# Editing a two-helix minibinder against ManA

ManA from Nostocales is a mannose-6-phosphate isomerase, an enzyme that interconverts mannose-6-phosphate and fructose-6-phosphate. The site studied here spanned helices and strands rich in hydrophobic side chains, along with nearby loops. The binder was a 66-residue protein with two helices.

Target sequence: MPRVKLEQLSLIKMLWLHLPIQVYPIWGKLLKNTNTHLVEKLIMTPNENNTQSNINELSPHSGTRYWGEVEVIEEGETYRISRLEIKPRHGIKPQIHYHRNEHWVVVSGVAKVTCGEKEILLNRNESTYVPAATLHKVENPGQIPLIILEIQNGEYLGEDDTERPYDLNLVKPVAEGQ

Starting binder: MTRREFGIMISRMLIKKFDKHIKKLEAKYGVDGDKLKTDDKKAVEEYQALKEMKELMEESLKQLLQ

Modelled complex:
Amino acid sequence: MPRVKLEQLSLIKMLWLHLPIQVYPIWGKLLKNTNTHLVEKLIMTPNENNTQSNINELSPHSGTRYWGEVEVIEEGETYRISRLEIKPRHGIKPQIHYHRNEHWVVVSGVAKVTCGEKEILLNRNESTYVPAATLHKVENPGQIPLIILEIQNGEYLGEDDTERPYDLNLVKPVAEGQ
Amino acid sequence: MTRREFGIMISRMLIKKFDKHIKKLEAKYGVDGDKLKTDDKKAVEEYQALKEMKELMEESLKQLLQ
């Protein structure tokens, strides 16, 4: 099969494909009319709190991880939108959230996603949904940074709503015949 | 999350982002009616584009909330 060089889809067009068809004409005008670069820049810019501008720099969810970076783009009462950057050959350990679901959209690179018992590869401009109470993990098997737009939605988005059943900090002592 | 819920959330986010940048431009240059007070053509074009895009997202939100 010949390789077709595809134009890189914009983030807006990727979001558009996940919308109900009734708004497609409106979003088509957005894509056609736009400084697509400006819109993508604004989407990926971290949210700034009007009450205290310095608090955006101290957002507890934004920050460096061993696997890469998390940058909160927008946050409301029942949702959080973040940019995840996952280093080549790194990943986020398996985890469970009971009070939120997550939607992951691959912006750049390739994601290897485990969700429950399923394992799939997501290419640029592909996405997946992670229901609440579902064990999930994401890895970057590639050679470039993996960029994901993460959308978290639920009644409770606190960091303590994260269970990591395979975290090394949970290794039990070798005692009593174990 | 349904496609409708996703659309509502993204439309609201974009409205907020566009409005913030619109207000930033207005604070920087001032306004005369509905026009930015500047000869910087790039800023004027950006301002008009942001206002139009904000209106599109408000329409998107309105349809999704029906």

Binder helix 1 ran past target L15, W27, Y79 and E74, while helix 2 lay against target I26, L30 and L38. All structures and affinity changes described here were computed, not measured. A script chose the edits, and each variant was compared with the parent sequence, the best design up to that point.

## L14M, L56Y and Q63V

Together, L14M, L56Y and Q63V were expected to leave affinity about the same, and were not kept. On helix 1, M14 preserved leucine's contacts with target W27 and I43. On helix 2, Y56 held target K29 and L30 but lost I26. V63 traded a backbone hydrogen bond to target Q22 and contact with I26 for packing against Q22 and V23.

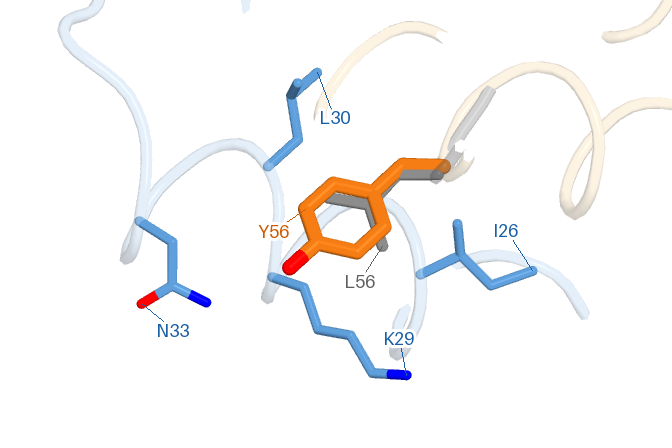
L56Y beside target I26, K29, L30 and N33, with the old side chain in gray, the new one in orange and target residues in blue. These views use one predicted model apiece and draw its polar contacts as dashes; the text counts only contacts that most of the models share.

## I10E, L56N and E59R

Combining I10E, L56N and E59R was expected to reduce affinity sharply, so the parent sequence stood. I10 had touched target W27, and both L56 and E59 had touched target I26. The variant could not be placed reliably. Putting polar groups against a greasy surface was a plausible cause, though no single edit could be blamed.

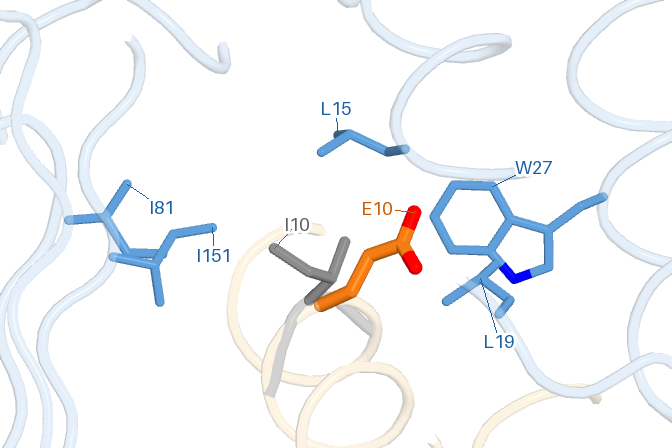
I10E, overlaid on the parent's pose, among target L15, L19, W27, I81 and I151.

## A49S

Little change in affinity was expected from A49S, which was set aside. At this helix 2 position, alanine and serine both merely grazed target N35.

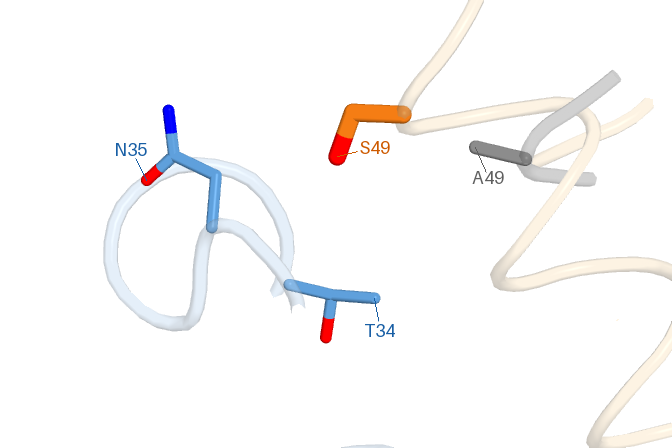
A49S near target T34 and N35.

## M9A

M9A was expected to enhance affinity greatly, and it entered the parent sequence. On helix 1, methionine had rested against target Y79 and I151, whereas alanine reached only Y79. Binder I10, R12 and M13 gained contacts with target L15, E74 and L149, respectively, although some packing was lost elsewhere. Methionine may have fitted awkwardly, keeping its neighbors from settling.

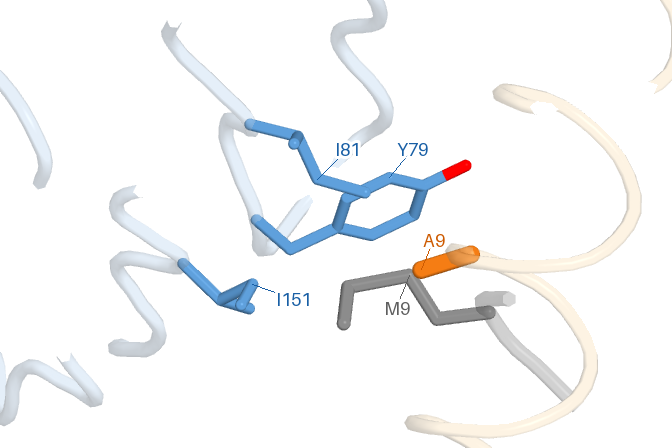
M9A beside target Y79, I81 and I151.

## A49S with A9 in place

On the new parent sequence, A49S was expected to make no real difference to affinity and was not retained. Serine now hydrogen-bonded to target N33 and N35, where alanine had no lasting contact. Those bonds may only have replaced similar ones to water.

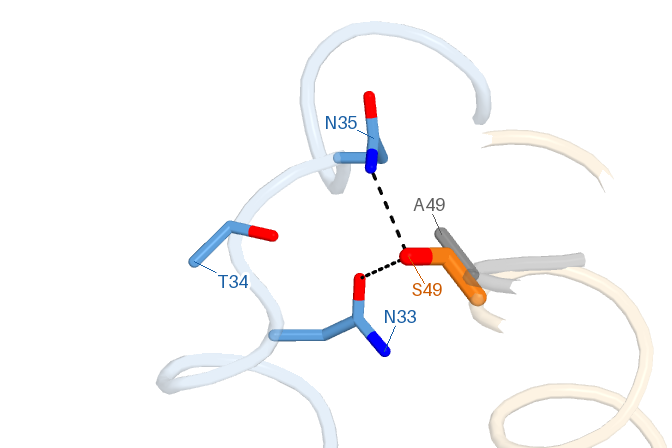
A49S near target N33, T34 and N35.

## S11N

The helix 1 edit S11N was expected to reduce affinity and was dropped. Both side chains only brushed target W27. Elsewhere, despite some packing gains, binder M13 lost target L149 and binder K17 lost a salt bridge to target E71, suggesting an indirect cost.

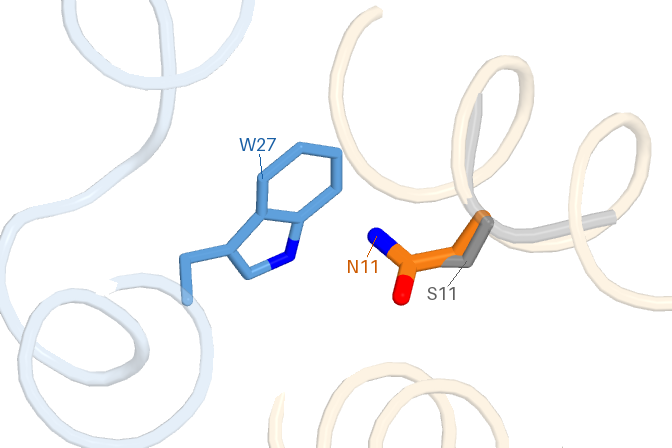
S11N beside target W27.

## A9Y

An enhancement of affinity was expected from A9Y, and it was carried forward. Tyrosine kept alanine's contact with target Y79 and added packing and a hydrogen bond with target N153. Size alone therefore seemed not to have been methionine's problem. A flat ring with a polar tip probably suited this partly aromatic, partly polar patch.

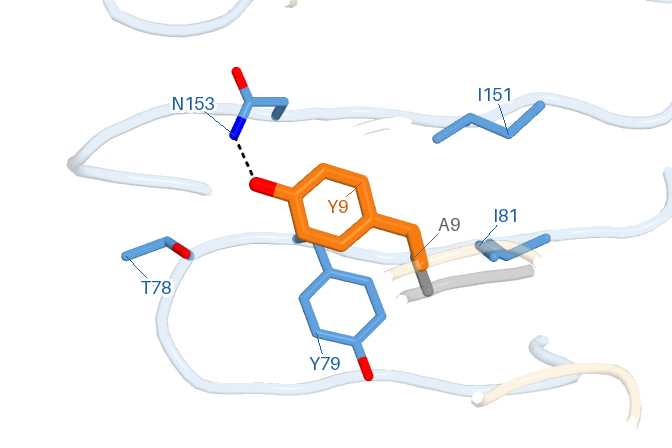
A9Y among target T78, Y79, I81, I151 and N153.

## S11N with Y9 in place

This time S11N left expected affinity essentially unchanged, and the parent sequence stayed. Asparagine again only skimmed target W27, but the earlier contact losses did not recur. The edit's effect apparently depended on its surroundings.

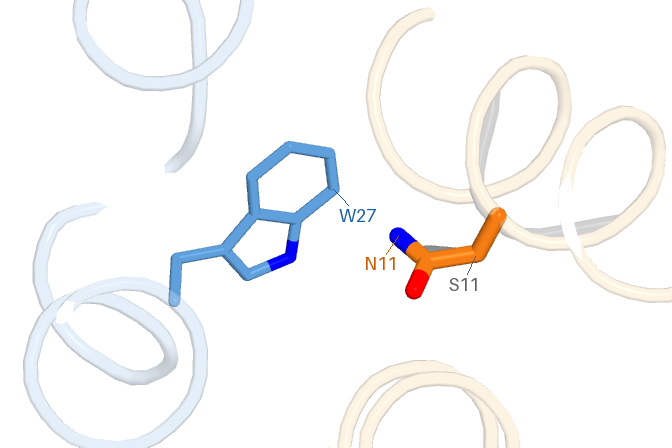
S11N next to target W27.

## L56Q

L56Q was expected to reduce affinity substantially and was discarded. Leucine had nestled against target I26, K29 and L30, which glutamine scarcely reached. Tyrosine had been tolerated here in one combination, while asparagine had been part of a poor one, consistent with a need for nonpolar bulk on this face of helix 2.

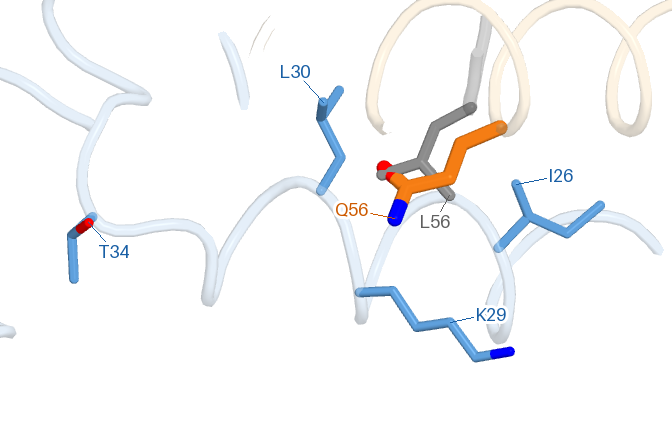
L56Q facing target I26, K29, L30 and T34.

## G7M

A large reduction in affinity was expected for G7M, so glycine remained. It had sat on helix 1 just within reach of target L19, and the variant yielded no trustworthy bound structure. There may have been no room for a long side chain.

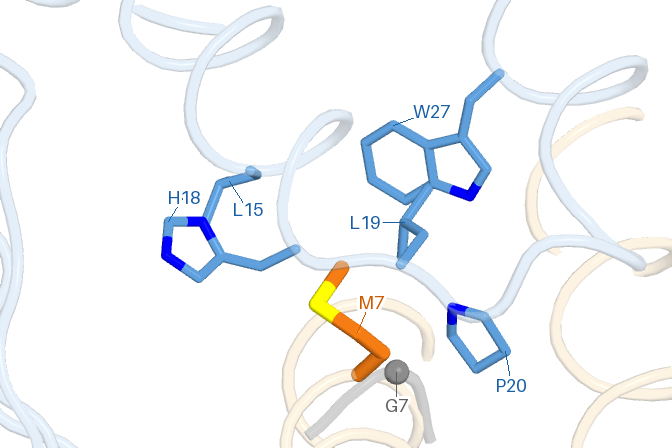
G7M among target L15, H18, L19, P20 and W27.

## R12L

With R12L, expected affinity fell steeply, and the edit was rejected. Arginine on helix 1 had lightly touched target E74 and Y79. Leucine leaned more firmly on Y79 but no longer reached E74. Losing a positive charge near that glutamate may have outweighed the added packing.

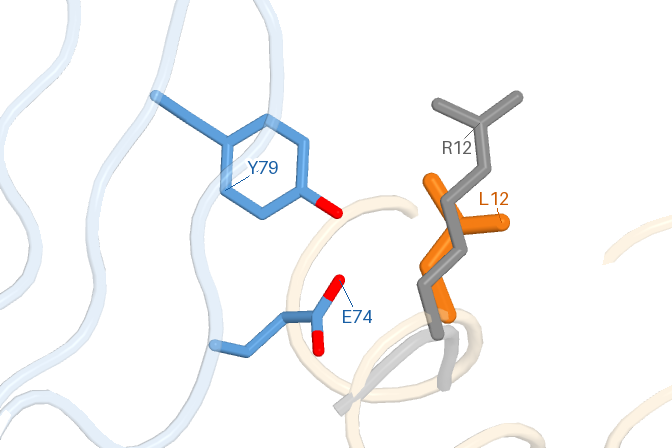
R12L beside target E74 and Y79.

## L50M

L50M was expected to be roughly neutral for affinity and was not adopted. Methionine kept this helix 2 position against target L38 and also reached L42. Either hydrophobic side chain seemed adequate.

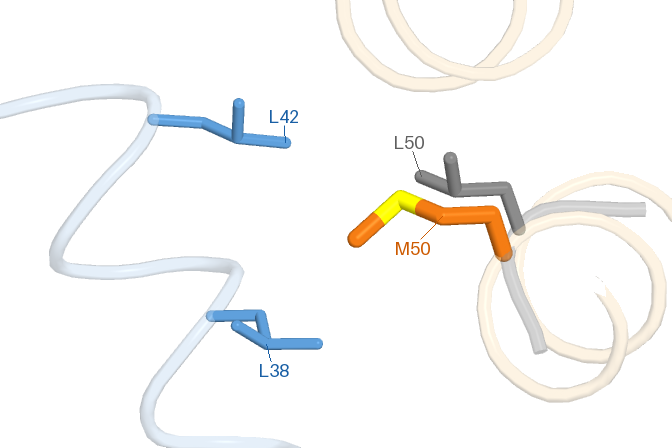
L50M next to target L38 and L42.

## R12N

The R12N variant was expected to reduce affinity markedly, so arginine stayed. Asparagine kept only a faint contact with target Y79, and binder I10, M13 and K16 each lost a contact. Both replacements for R12 removed the charge near target E74, which supported an electrostatic role.

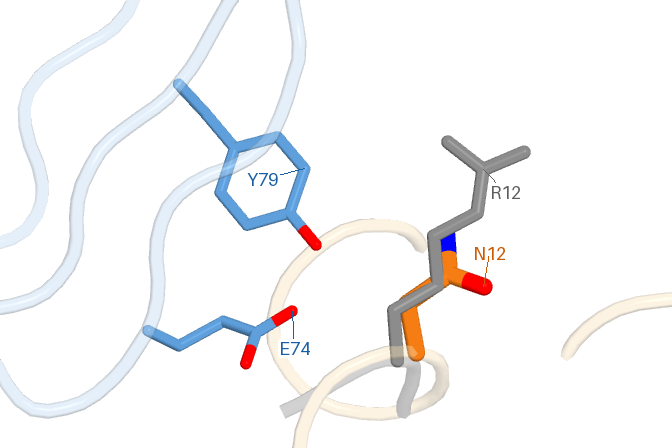
R12N beside target E74 and Y79.

## K24E

Reversing a charge with K24E left expected affinity about level, and the parent sequence was unchanged. Lysine, late in helix 1, had formed a salt bridge with target E48, while glutamate found no stable partner. That bridge apparently contributed little, as is common for pairs exposed to water.

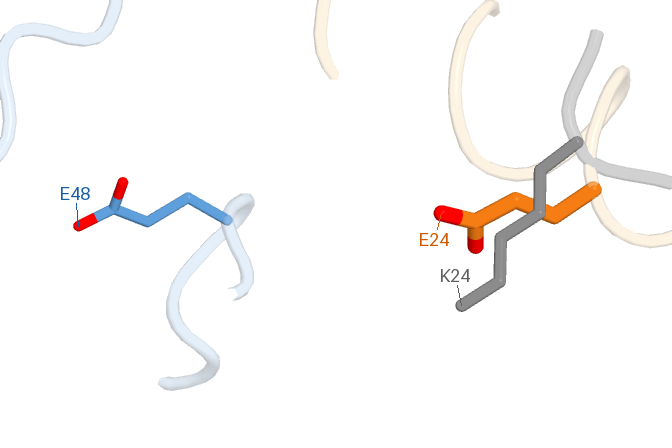
K24E near target E48.

## M1V

At the binder's N-terminus, M1V was expected to reduce affinity severely and was not kept. Methionine had lain against target I151 and N153 while its backbone hydrogen-bonded to N101 and Y129. Valine touched target H103 and N153 but lost those bonds. The longer, unbranched side chain may have positioned the backbone to make them.

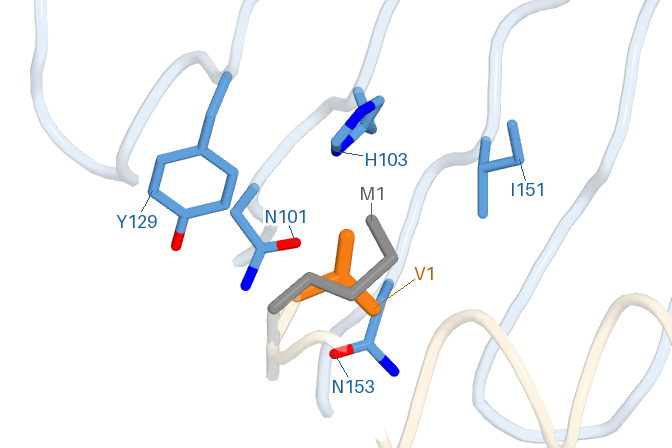
M1V among target N101, H103, Y129, I151 and N153.

## M53L

Reduced affinity was expected from M53L, and methionine was retained. Leucine on helix 2 still met target L30 and V39 but lost L38, and binder K16 lost its hydrogen bond to the backbone of target I73. Methionine's flexibility perhaps fitted this surface better.

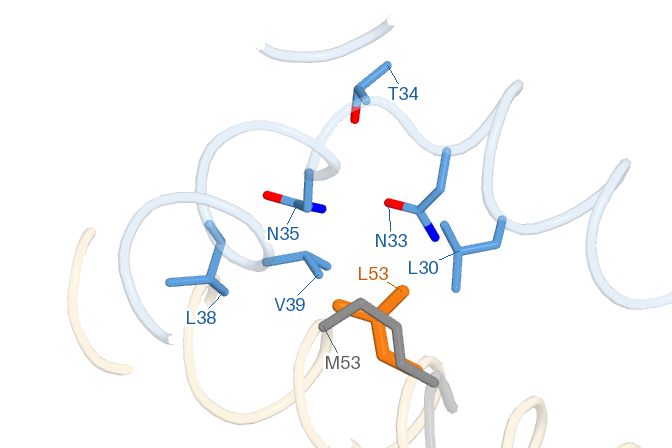
M53L near target L30, L38 and V39.

## K20E, A49S and Q63V

The combination of K20E, A49S and Q63V was expected to enhance affinity, and all three were kept. On helix 1, E20 hydrogen-bonded to target N47, which lysine had only grazed. S49 added hydrogen bonds to target N33 and N35, and binder E52 gained one to N33. V63 again exchanged its position's earlier contacts for packing against target Q22 and V23.

A49S had been neutral alone and Q63V had been part of a neutral combination, but both on earlier parents. K20E was never tested alone, so the gain could not be assigned to any one edit.

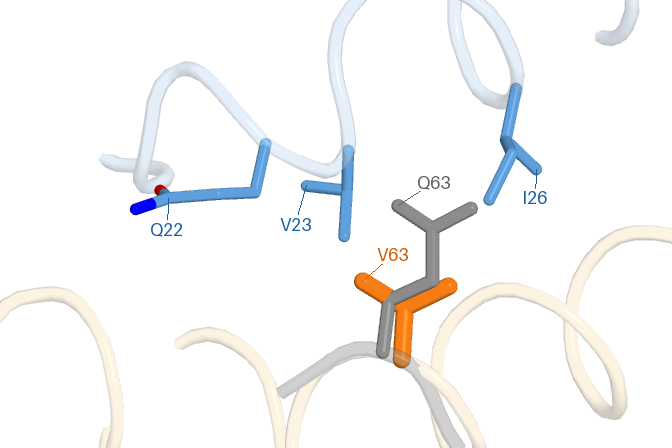
Q63V beside target Q22, V23 and I26.

## The final design

The best design carried M9Y, K20E, A49S and Q63V. Together they were expected to enhance affinity greatly over the start, and the interface was modelled with confidence.

Final binder: MTRREFGIYISRMLIKKFDEHIKKLEAKYGVDGDKLKTDDKKAVEEYQSLKEMKELMEESLKVLLQ

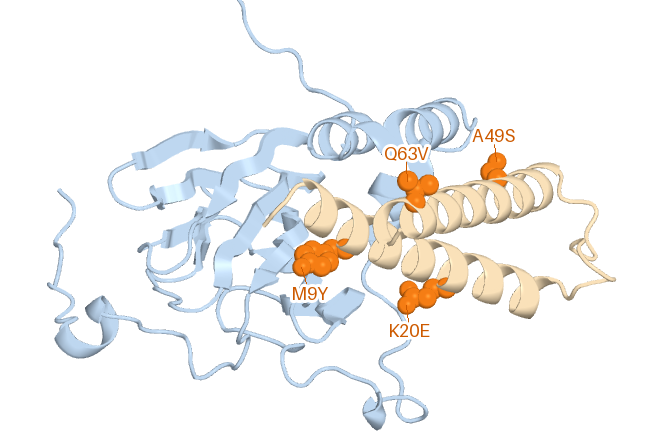
The final complex, with the target in pale blue, the binder in pale orange and side chains that differ from the start as orange spheres.

## What ManA wants from a binder

The predictions favored a hydrophobic core, with binder F6, I10, M13, L14 and F18 on helix 1 and M53, L56 and M57 on helix 2 covering the surface around target L15, W27, L30 and L42. Several of these were never varied. Among those that were, position 56 favored nonpolar bulk, and position 53 preferred methionine to leucine.

Near the target's strands, the predictions favored methionine at binder position 1, arginine at 12 and tyrosine at 9, where alanine also surpassed methionine. E20 and S49, hydrogen-bonding to asparagines in the target's loops, were favored as a set with V63. Binder positions 24 and 50 tolerated the edits tried.

The predictions argued against small or charged polar replacements in the core, a long side chain at G7, loss of the charge at R12 and valine at the N-terminus. Asparagine at position 11 was neutral at best.